The target is a TfoX N-terminal domain-containing protein from Nocardiaceae.

Target sequence: MAYDELLADRIRDALRDQESLREQKMFGGLAFMVRDRMVVCVGTENRALLVRVDGVREPEYLQLDGAHHAVMGKGRSMGEGWITVDAEALTSEQALQFWVGAALEHHADT

Starting nanobody, numbered sequentially along the chain: QVQLVESGGGLVQAGGSLRLSCAASGSTFIISIGGWYRQAPGKQRELVAAIMIDGDTDYADSVKGRFTLSRDNAKNTVYLQMNSLKPEDTAVYYCNVQLRFDYWGQGTQVTVSS

All structures here are computed models, and every effect on binding is a prediction drawn from them, not a measurement.

## Trial 1: position 103

With the starting nanobody as the reference, Tyr103→Thr in CDR3 sharply lowers predicted affinity for the target. The tyrosine has no consistent contact with the target, yet the variant cannot be placed on it reliably. Contacts do not explain the loss; the ring may support the conformation of CDR3.

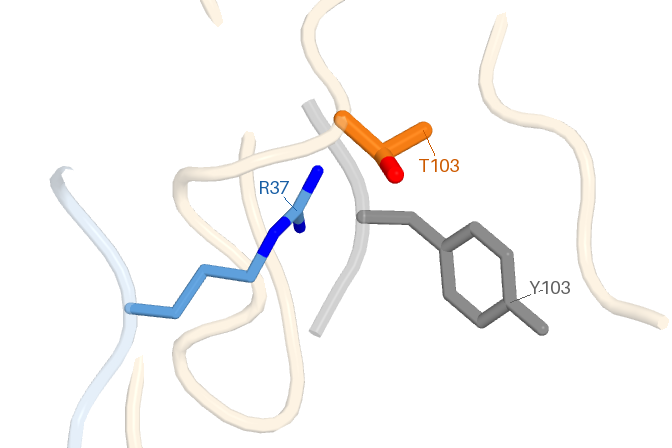
Tyr103→Thr near target Arg37, overlaid on the reference pose, with the old side chain gray, the new one orange and target residues blue. Only one of the repeated predictions is pictured each time, with dashes for its possible hydrogen bonds; the description keeps to bonds found in a majority of the models.

## Trial 2: position 100

The verdict on Arg100→Trp in CDR3 is much poorer predicted binding. In the reference, this residue hydrogen-bonds through its backbone to target Arg52 and His106. The variant has no dependable bound arrangement. Tryptophan keeps the same backbone groups, so its rigid bulk or the loss of positive charge is the likelier cause.

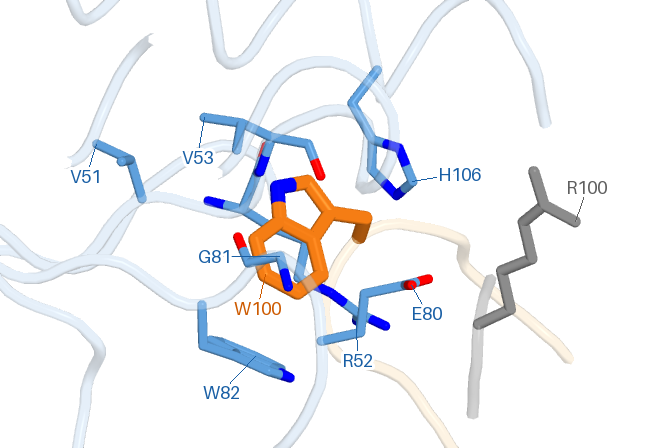
Arg100→Trp overlaid on the reference pose, among target residues including Arg52, Trp82 and His106.

## Trial 3: position 52

The Met52→Ala variant, altered in CDR2, is predicted to be a stronger binder than the reference. The methionine rests against target Phe27, Met72 and Met78, and alanine keeps Phe27 and Met72. Nearby, binder Ala50 gains target Met26 and binder Asp54 gains target Lys74, while binder Ile33 loses target Trp82.

The long, flexible methionine may fit this hydrophobic patch awkwardly, so that removing it lets the neighbors settle. Ala52 is carried forward in the new reference.

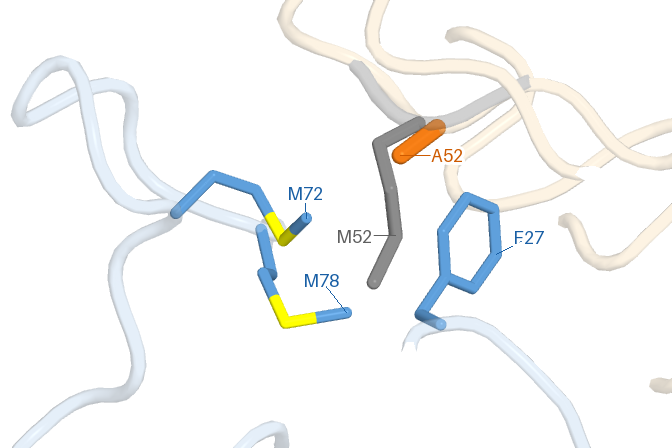
Met52→Ala beside target Phe27, Met72 and Met78.

## Trial 4: position 33

For the Ile33→Phe variant in CDR1, the predicted strength of binding shrinks greatly. The isoleucine lies against target Met78, and with phenylalanine no credible complex emerges. Both side chains are hydrophobic, which points to shape: a broad, flat ring probably does not fit the space that suits a compact, branched chain.

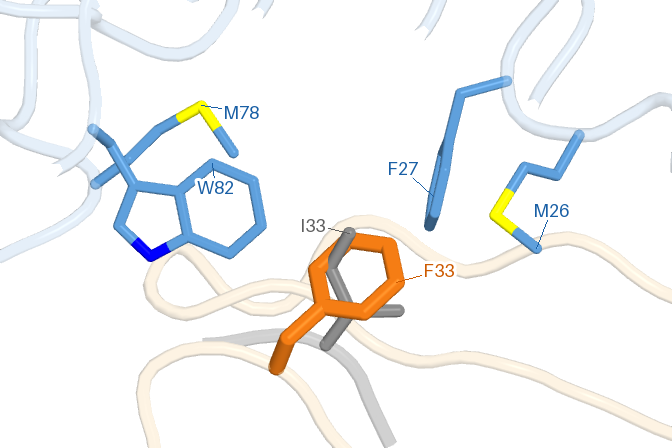
Ile33→Phe with target Met26, Phe27, Met78 and Trp82.

## Trial 5: positions 32, 52, 56 and 101

Against the reference, Ser32→Lys, Ala52→Glu, Asp56→Glu and Phe101→Leu together lower predicted affinity steeply. Binder Ser32 normally hydrogen-bonds to target Trp82 and the backbone of Met78. Binder Ala52 and Asp56 touch target Phe27, and binder Phe101 lies against target His106, Asp109 and Thr110.

The variant's placement is uncertain. Crowding at position 32 and a charge in the hydrophobic patch at position 52 are plausible causes, but no mutation is isolated.

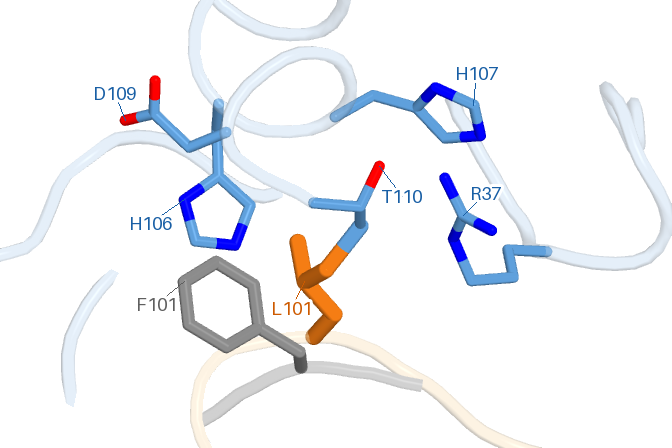
Phe101→Leu with target Arg37, His106, Asp109 and Thr110.

## Trial 6: positions 29, 53, 58 and 101

Combining Phe29→Gly, Ile53→Lys, Asp58→Glu and Phe101→Trp gives far poorer predicted binding. In the reference, binder Phe29 meets target Glu80, binder Ile53 meets target Arg76 and Met78, and binder Asp58 hydrogen-bonds to the backbone of target Phe27.

The variant finds no reliable position. Lysine might be repelled by target Arg76, glutamate might overshoot the hydrogen bond, or tryptophan might crowd target His106. The trial cannot separate these possibilities.

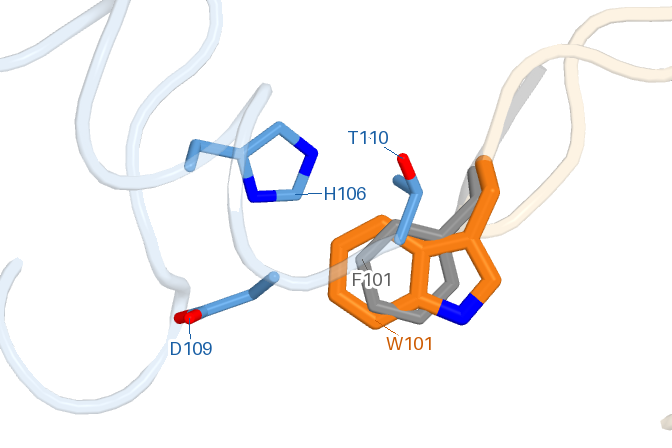
Phe101→Trp with target His106, Asp109 and Thr110.

## Trial 7: positions 54, 98, 99 and 100

Built from the reference, the variant with Asp54→Trp, Gln98→Phe, Leu99→Gln and Arg100→Gln is predicted to be much the weaker binder. Binder Asp54 originally touches target Met72 and Lys74, and binder Gln98 touches target Trp82. The backbone at binder positions 99 and 100 hydrogen-bonds to target Arg52.

No trustworthy complex remains. New rings and a rewritten stretch of CDR3 may disturb both loops, though the blame cannot be divided.

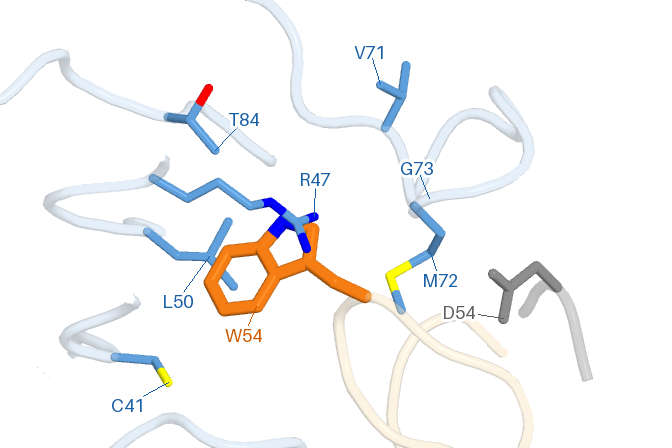
Asp54→Trp overlaid on the reference pose, near target residues including Val71, Met72 and Gly73.

## Trial 8: position 53

With Ile53→Gln in CDR2, modeled binding strength falls a long way. Isoleucine nestles against target Arg76 and Met78, whereas glutamine only grazes target Ser77, Met78 and Gly79. Binder Ser32 also loses its hydrogen bond to the target Met78 backbone, and binder Ala50 leaves target Met26.

A polar amide seems a poor substitute for hydrocarbon against the methionine and the aliphatic stem of the arginine.

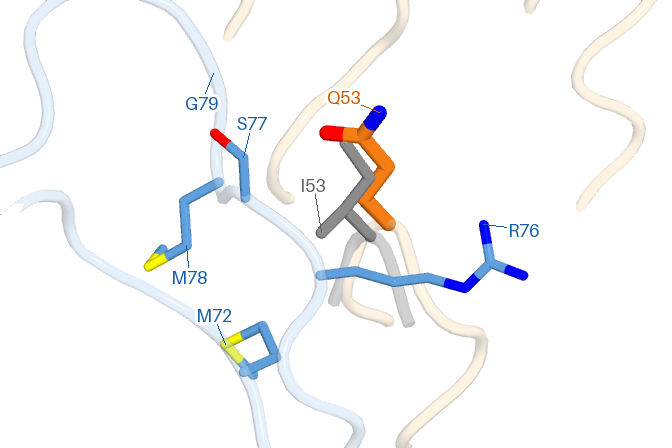
Ile53→Gln with target Met72 and the stretch from Arg76 to Gly79.

## Trial 9: position 29

Relative to the reference, Phe29→Thr in CDR1 keeps predicted affinity near baseline. The ring's contact with target Glu80 disappears, and binder Asp54 leaves target Lys74. Meanwhile, binder Ile33 regains target Trp82 and binder Asp102 forms a salt bridge with target Arg52. Either these changes cancel or the ring contributes little. Phe29 stays.

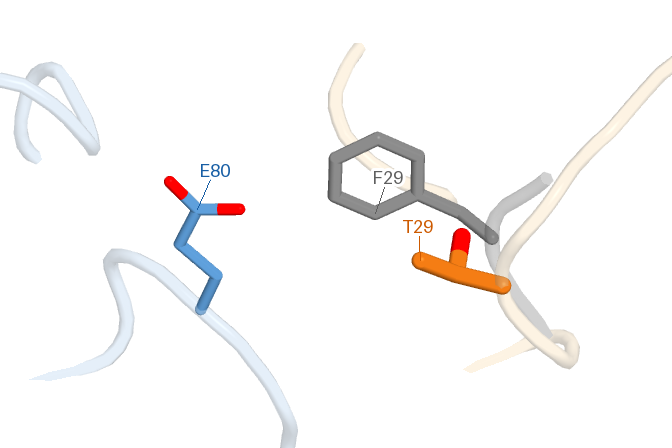
Phe29→Thr beside target Glu80.

## Trial 10: positions 52, 56, 99 and 102

The net result of Ala52→Gly, Asp56→Leu, Leu99→Phe and Asp102→Gly is far poorer predicted binding. The mutations affect the binder's CDR2 contacts with target Phe27 and Met72, and its CDR3 contacts with target Arg37, Met38 and Arg52. The variant cannot be positioned with any certainty. The glycines may loosen both loops, but the larger side chains could also be responsible.

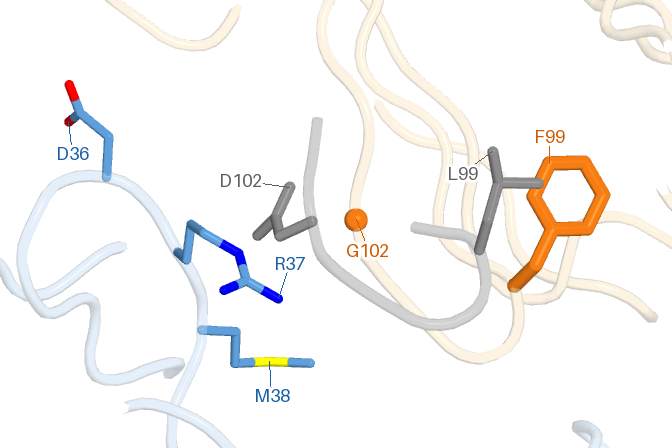
Asp102→Gly and Leu99→Phe, with target Asp36, Arg37 and Met38.

## Trial 11: position 102

The variant carrying Asp102→Gly alone is predicted to be weaker than the reference. Aspartate lies against target Arg37 and hydrogen-bonds to the backbone of target Met38, while glycine offers only a backbone hydrogen bond to Arg37. Elsewhere, binder Asp54 gains a hydrogen bond to the target Gly73 backbone, and binder Ser32 loses its bond to target Met78.

The carboxylate appears useful on this arginine-bearing surface. The drop is smaller than in trial 10, so the other mutations there probably add to the damage.

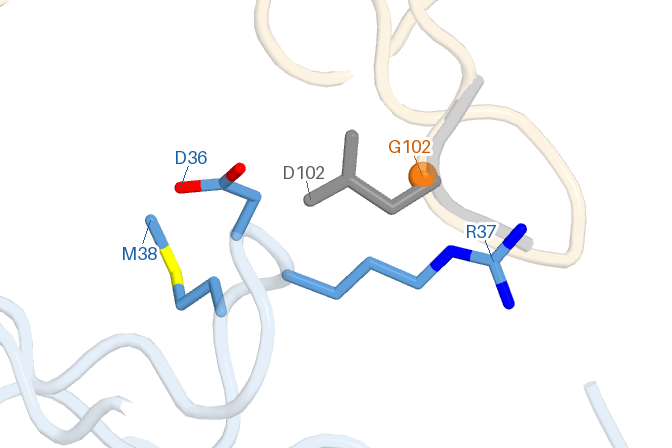
Asp102→Gly with target Asp36, Arg37 and Met38.

## Trial 12: position 30

For the Ile30→Val variant in CDR1, the predicted strength of binding persists. Isoleucine only brushes target Arg76, and valine makes no lasting contact, while binder Asp54 now touches that arginine. This peripheral position seems indifferent to a small trim. The reference is unchanged.

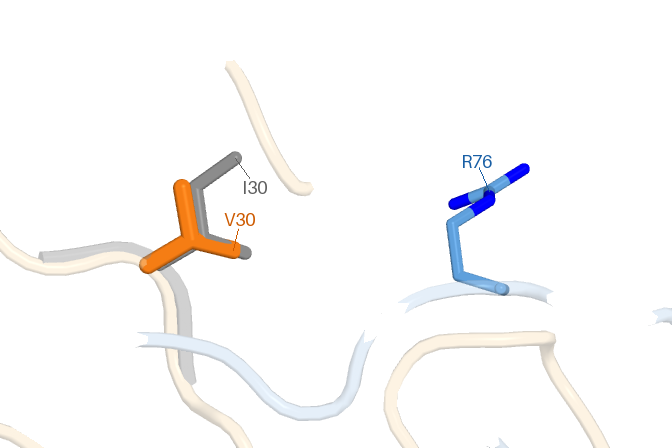
Ile30→Val near target Arg76.

## Trial 13: position 53

Compared with the reference, Ile53→Glu greatly lowers predicted affinity. Like glutamine, glutamate gives up the close fit against target Arg76 and Met78 and merely skims target Ser77, Met78 and Gly79. An acid might seem a natural partner for Arg76, but no salt bridge appears. Neutral and charged polar replacements fare alike, which suggests that the site depends on isoleucine's nonpolar shape.

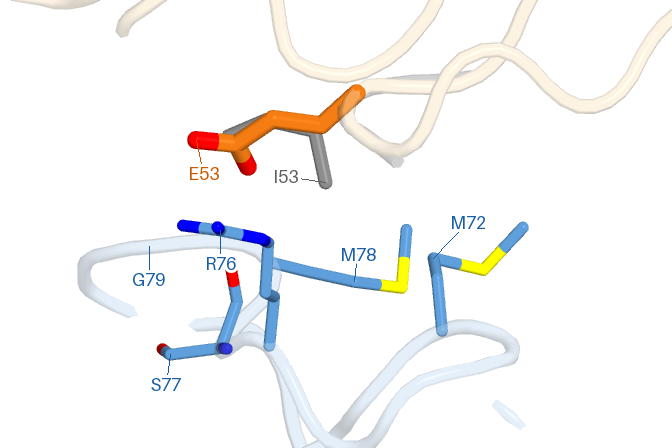
Ile53→Glu with target Met72, Arg76, Ser77, Met78 and Gly79.

## Trial 14: position 99

The verdict on Leu99→Met in CDR3 is improved predicted binding. Both residues reach the target only through a backbone hydrogen bond to its Arg52. Around them, binder Asp102 gains a salt bridge with that arginine, binder Arg100 loses its backbone bond to it, and binder Ile33 gains target Phe27.

The benefit looks indirect, with the unbranched methionine perhaps letting CDR3 sit more favorably. Met99 joins Ala52 in the reference.

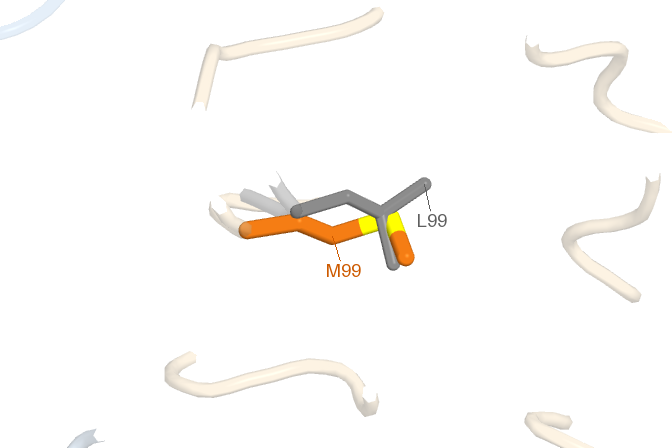
Leu99→Met, with no target residue close enough to be drawn.

## Trial 15: positions 29, 32, 57 and 100

The variant that adds Phe29→Tyr, Ser32→Trp, Thr57→Met and Arg100→Tyr to the reference is predicted to bind far more weakly. Beforehand, binder Phe29 touches target Glu80, binder Thr57 just reaches target Phe27, and binder Arg100 hydrogen-bonds through its backbone to target His106. Binder Ser32 bonds to target Met78 and Trp82.

No convincing complex forms. Tryptophan may be too large for the serine's site, and an aromatic ring at position 100 echoes trial 2, but neither is tested alone here.

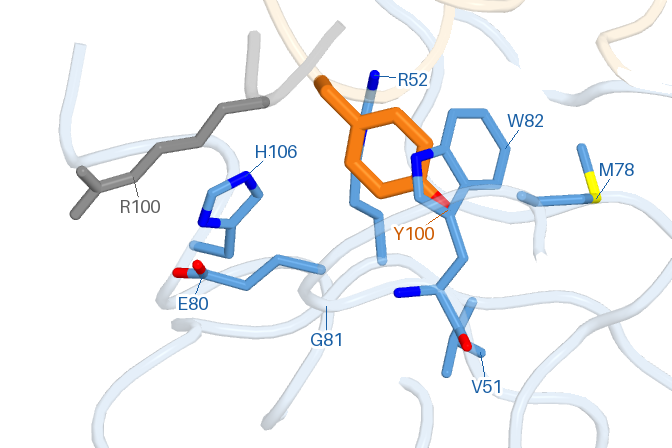
Arg100→Tyr overlaid on the reference pose, among target residues including Arg52, Trp82 and His106.

## Trial 16: position 54

When the binder carries Asp54→Ala in CDR2, its predicted strength of binding shrinks. In the current reference, the aspartate touches target Met72 and hydrogen-bonds to the backbone of target Gly73. Alanine loses these and leans on target Arg76 instead. A methyl group probably cannot replace a short polar side chain that secures the target's loop.

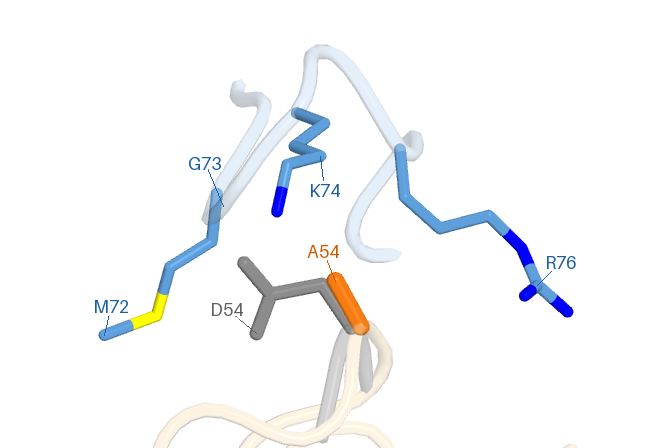
Asp54→Ala with target Met72, Gly73, Lys74 and Arg76.

## Trial 17: positions 29, 30, 56 and 98

With the reference as baseline, Phe29→Tyr, Ile30→Pro, Asp56→Thr and Gln98→Met together raise predicted affinity. Binder Tyr29 keeps the ring contact with target Glu80 and adds a hydrogen bond to it. Binder Thr56 retains target Phe27 and also reaches Met72, while binder Met98 retains target Trp82 and also reaches Met38. Pro30, like the isoleucine before it, has no stable target contact. Binder Asp54 additionally touches target Arg76.

Less polar side chains at positions 56 and 98 plausibly suit their hydrophobic partners, and proline may stiffen CDR1. The gain belongs to the group, and all four mutations enter the reference.

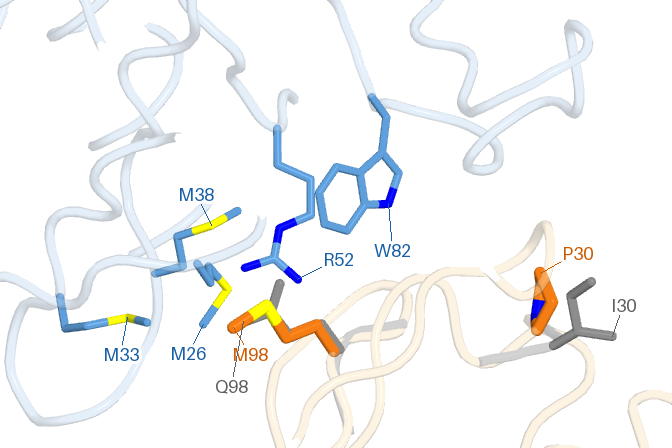
Gln98→Met and Ile30→Pro, with target residues including Met38, Arg52 and Trp82.

## Trial 18: positions 28, 29, 52 and 101

Taken together, Thr28→Ser, Tyr29→Phe, Ala52→Leu and Phe101→Tyr leave predicted binding essentially unaffected. Binder position 28 stays clear of the target, and Leu52 touches target Phe27 and Met72 as alanine does. Binder Phe29 gives up the hydrogen bond to target Glu80, while binder Tyr101 keeps its predecessor's contacts and adds a hydrogen bond to target Asp109. Binder Ile33 loses target Phe27.

Gains and losses may offset each other. Leucine's acceptance in this combination suggests that position 52 need not be tiny. None of these mutations is kept.

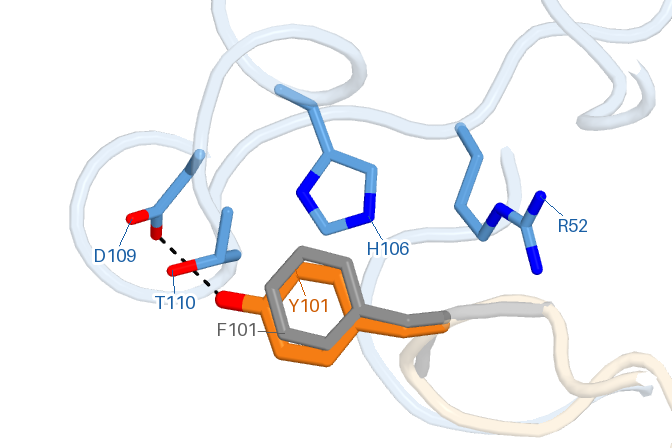
Phe101→Tyr with target Arg52, His106, Asp109 and Thr110.

## What the target favors

The best design overall comes from trial 17 and is predicted to bind far better than the starting nanobody, with a confidently modeled interface. It carries Phe29→Tyr, Ile30→Pro, Met52→Ala, Asp56→Thr, Gln98→Met and Leu99→Met.

Final sequence: QVQLVESGGGLVQAGGSLRLSCAASGSTYPISIGGWYRQAPGKQRELVAAIAIDGTTDYADSVKGRFTLSRDNAKNTVYLQMNSLKPEDTAVYYCNVMMRFDYWGQGTQVTVSS

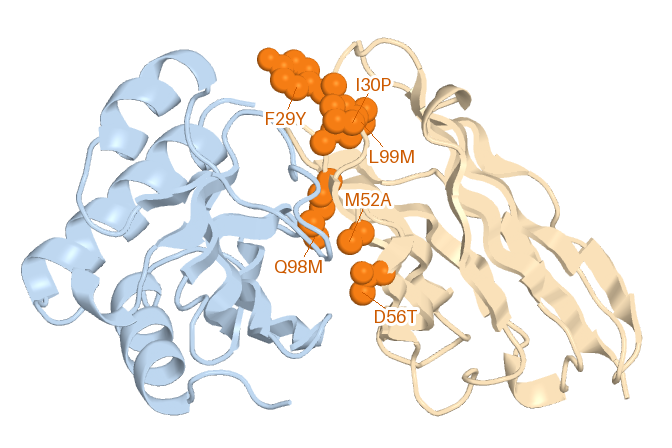
The whole final complex, with the target pale blue, the binder pale orange and side chains that differ from the start as orange spheres.

The predictions favor well-fitted, largely nonpolar side chains against the target's hydrophobic residues Phe27, Met38, Met72, Met78 and Trp82. In the binder, that means isoleucine at 33 and 53 and alanine at 52, with leucine there tolerated in combination. Thr56 and Met98 fit the same pattern, although their support comes only from a group of mutations.

The favored polar residues are short and closely placed. Binder Asp54 bonds to the target Gly73 backbone, and binder Asp102 bonds to the target Met38 backbone and pairs with target Arg52; removing either side chain weakens predicted binding. Binder Ser32 and Asp58 also reach the target's backbone, but neither is varied alone.

In CDR3, the models favor methionine at 99, an aromatic ring at 101 against target His106, and arginine at 100, which in the final design forms a salt bridge with the target's own Asp54. Binder framework residues Tyr37, Leu47 and Trp104, never varied, extend the interface to target Gln24, Met26 and Asp36. Binder positions 29 and 30 appear more forgiving.

The predictions argue against polar replacements for binder Ile53, bulky rings at 33 or 100, and threonine in place of Tyr103, which seems to matter even without steady contact with the target.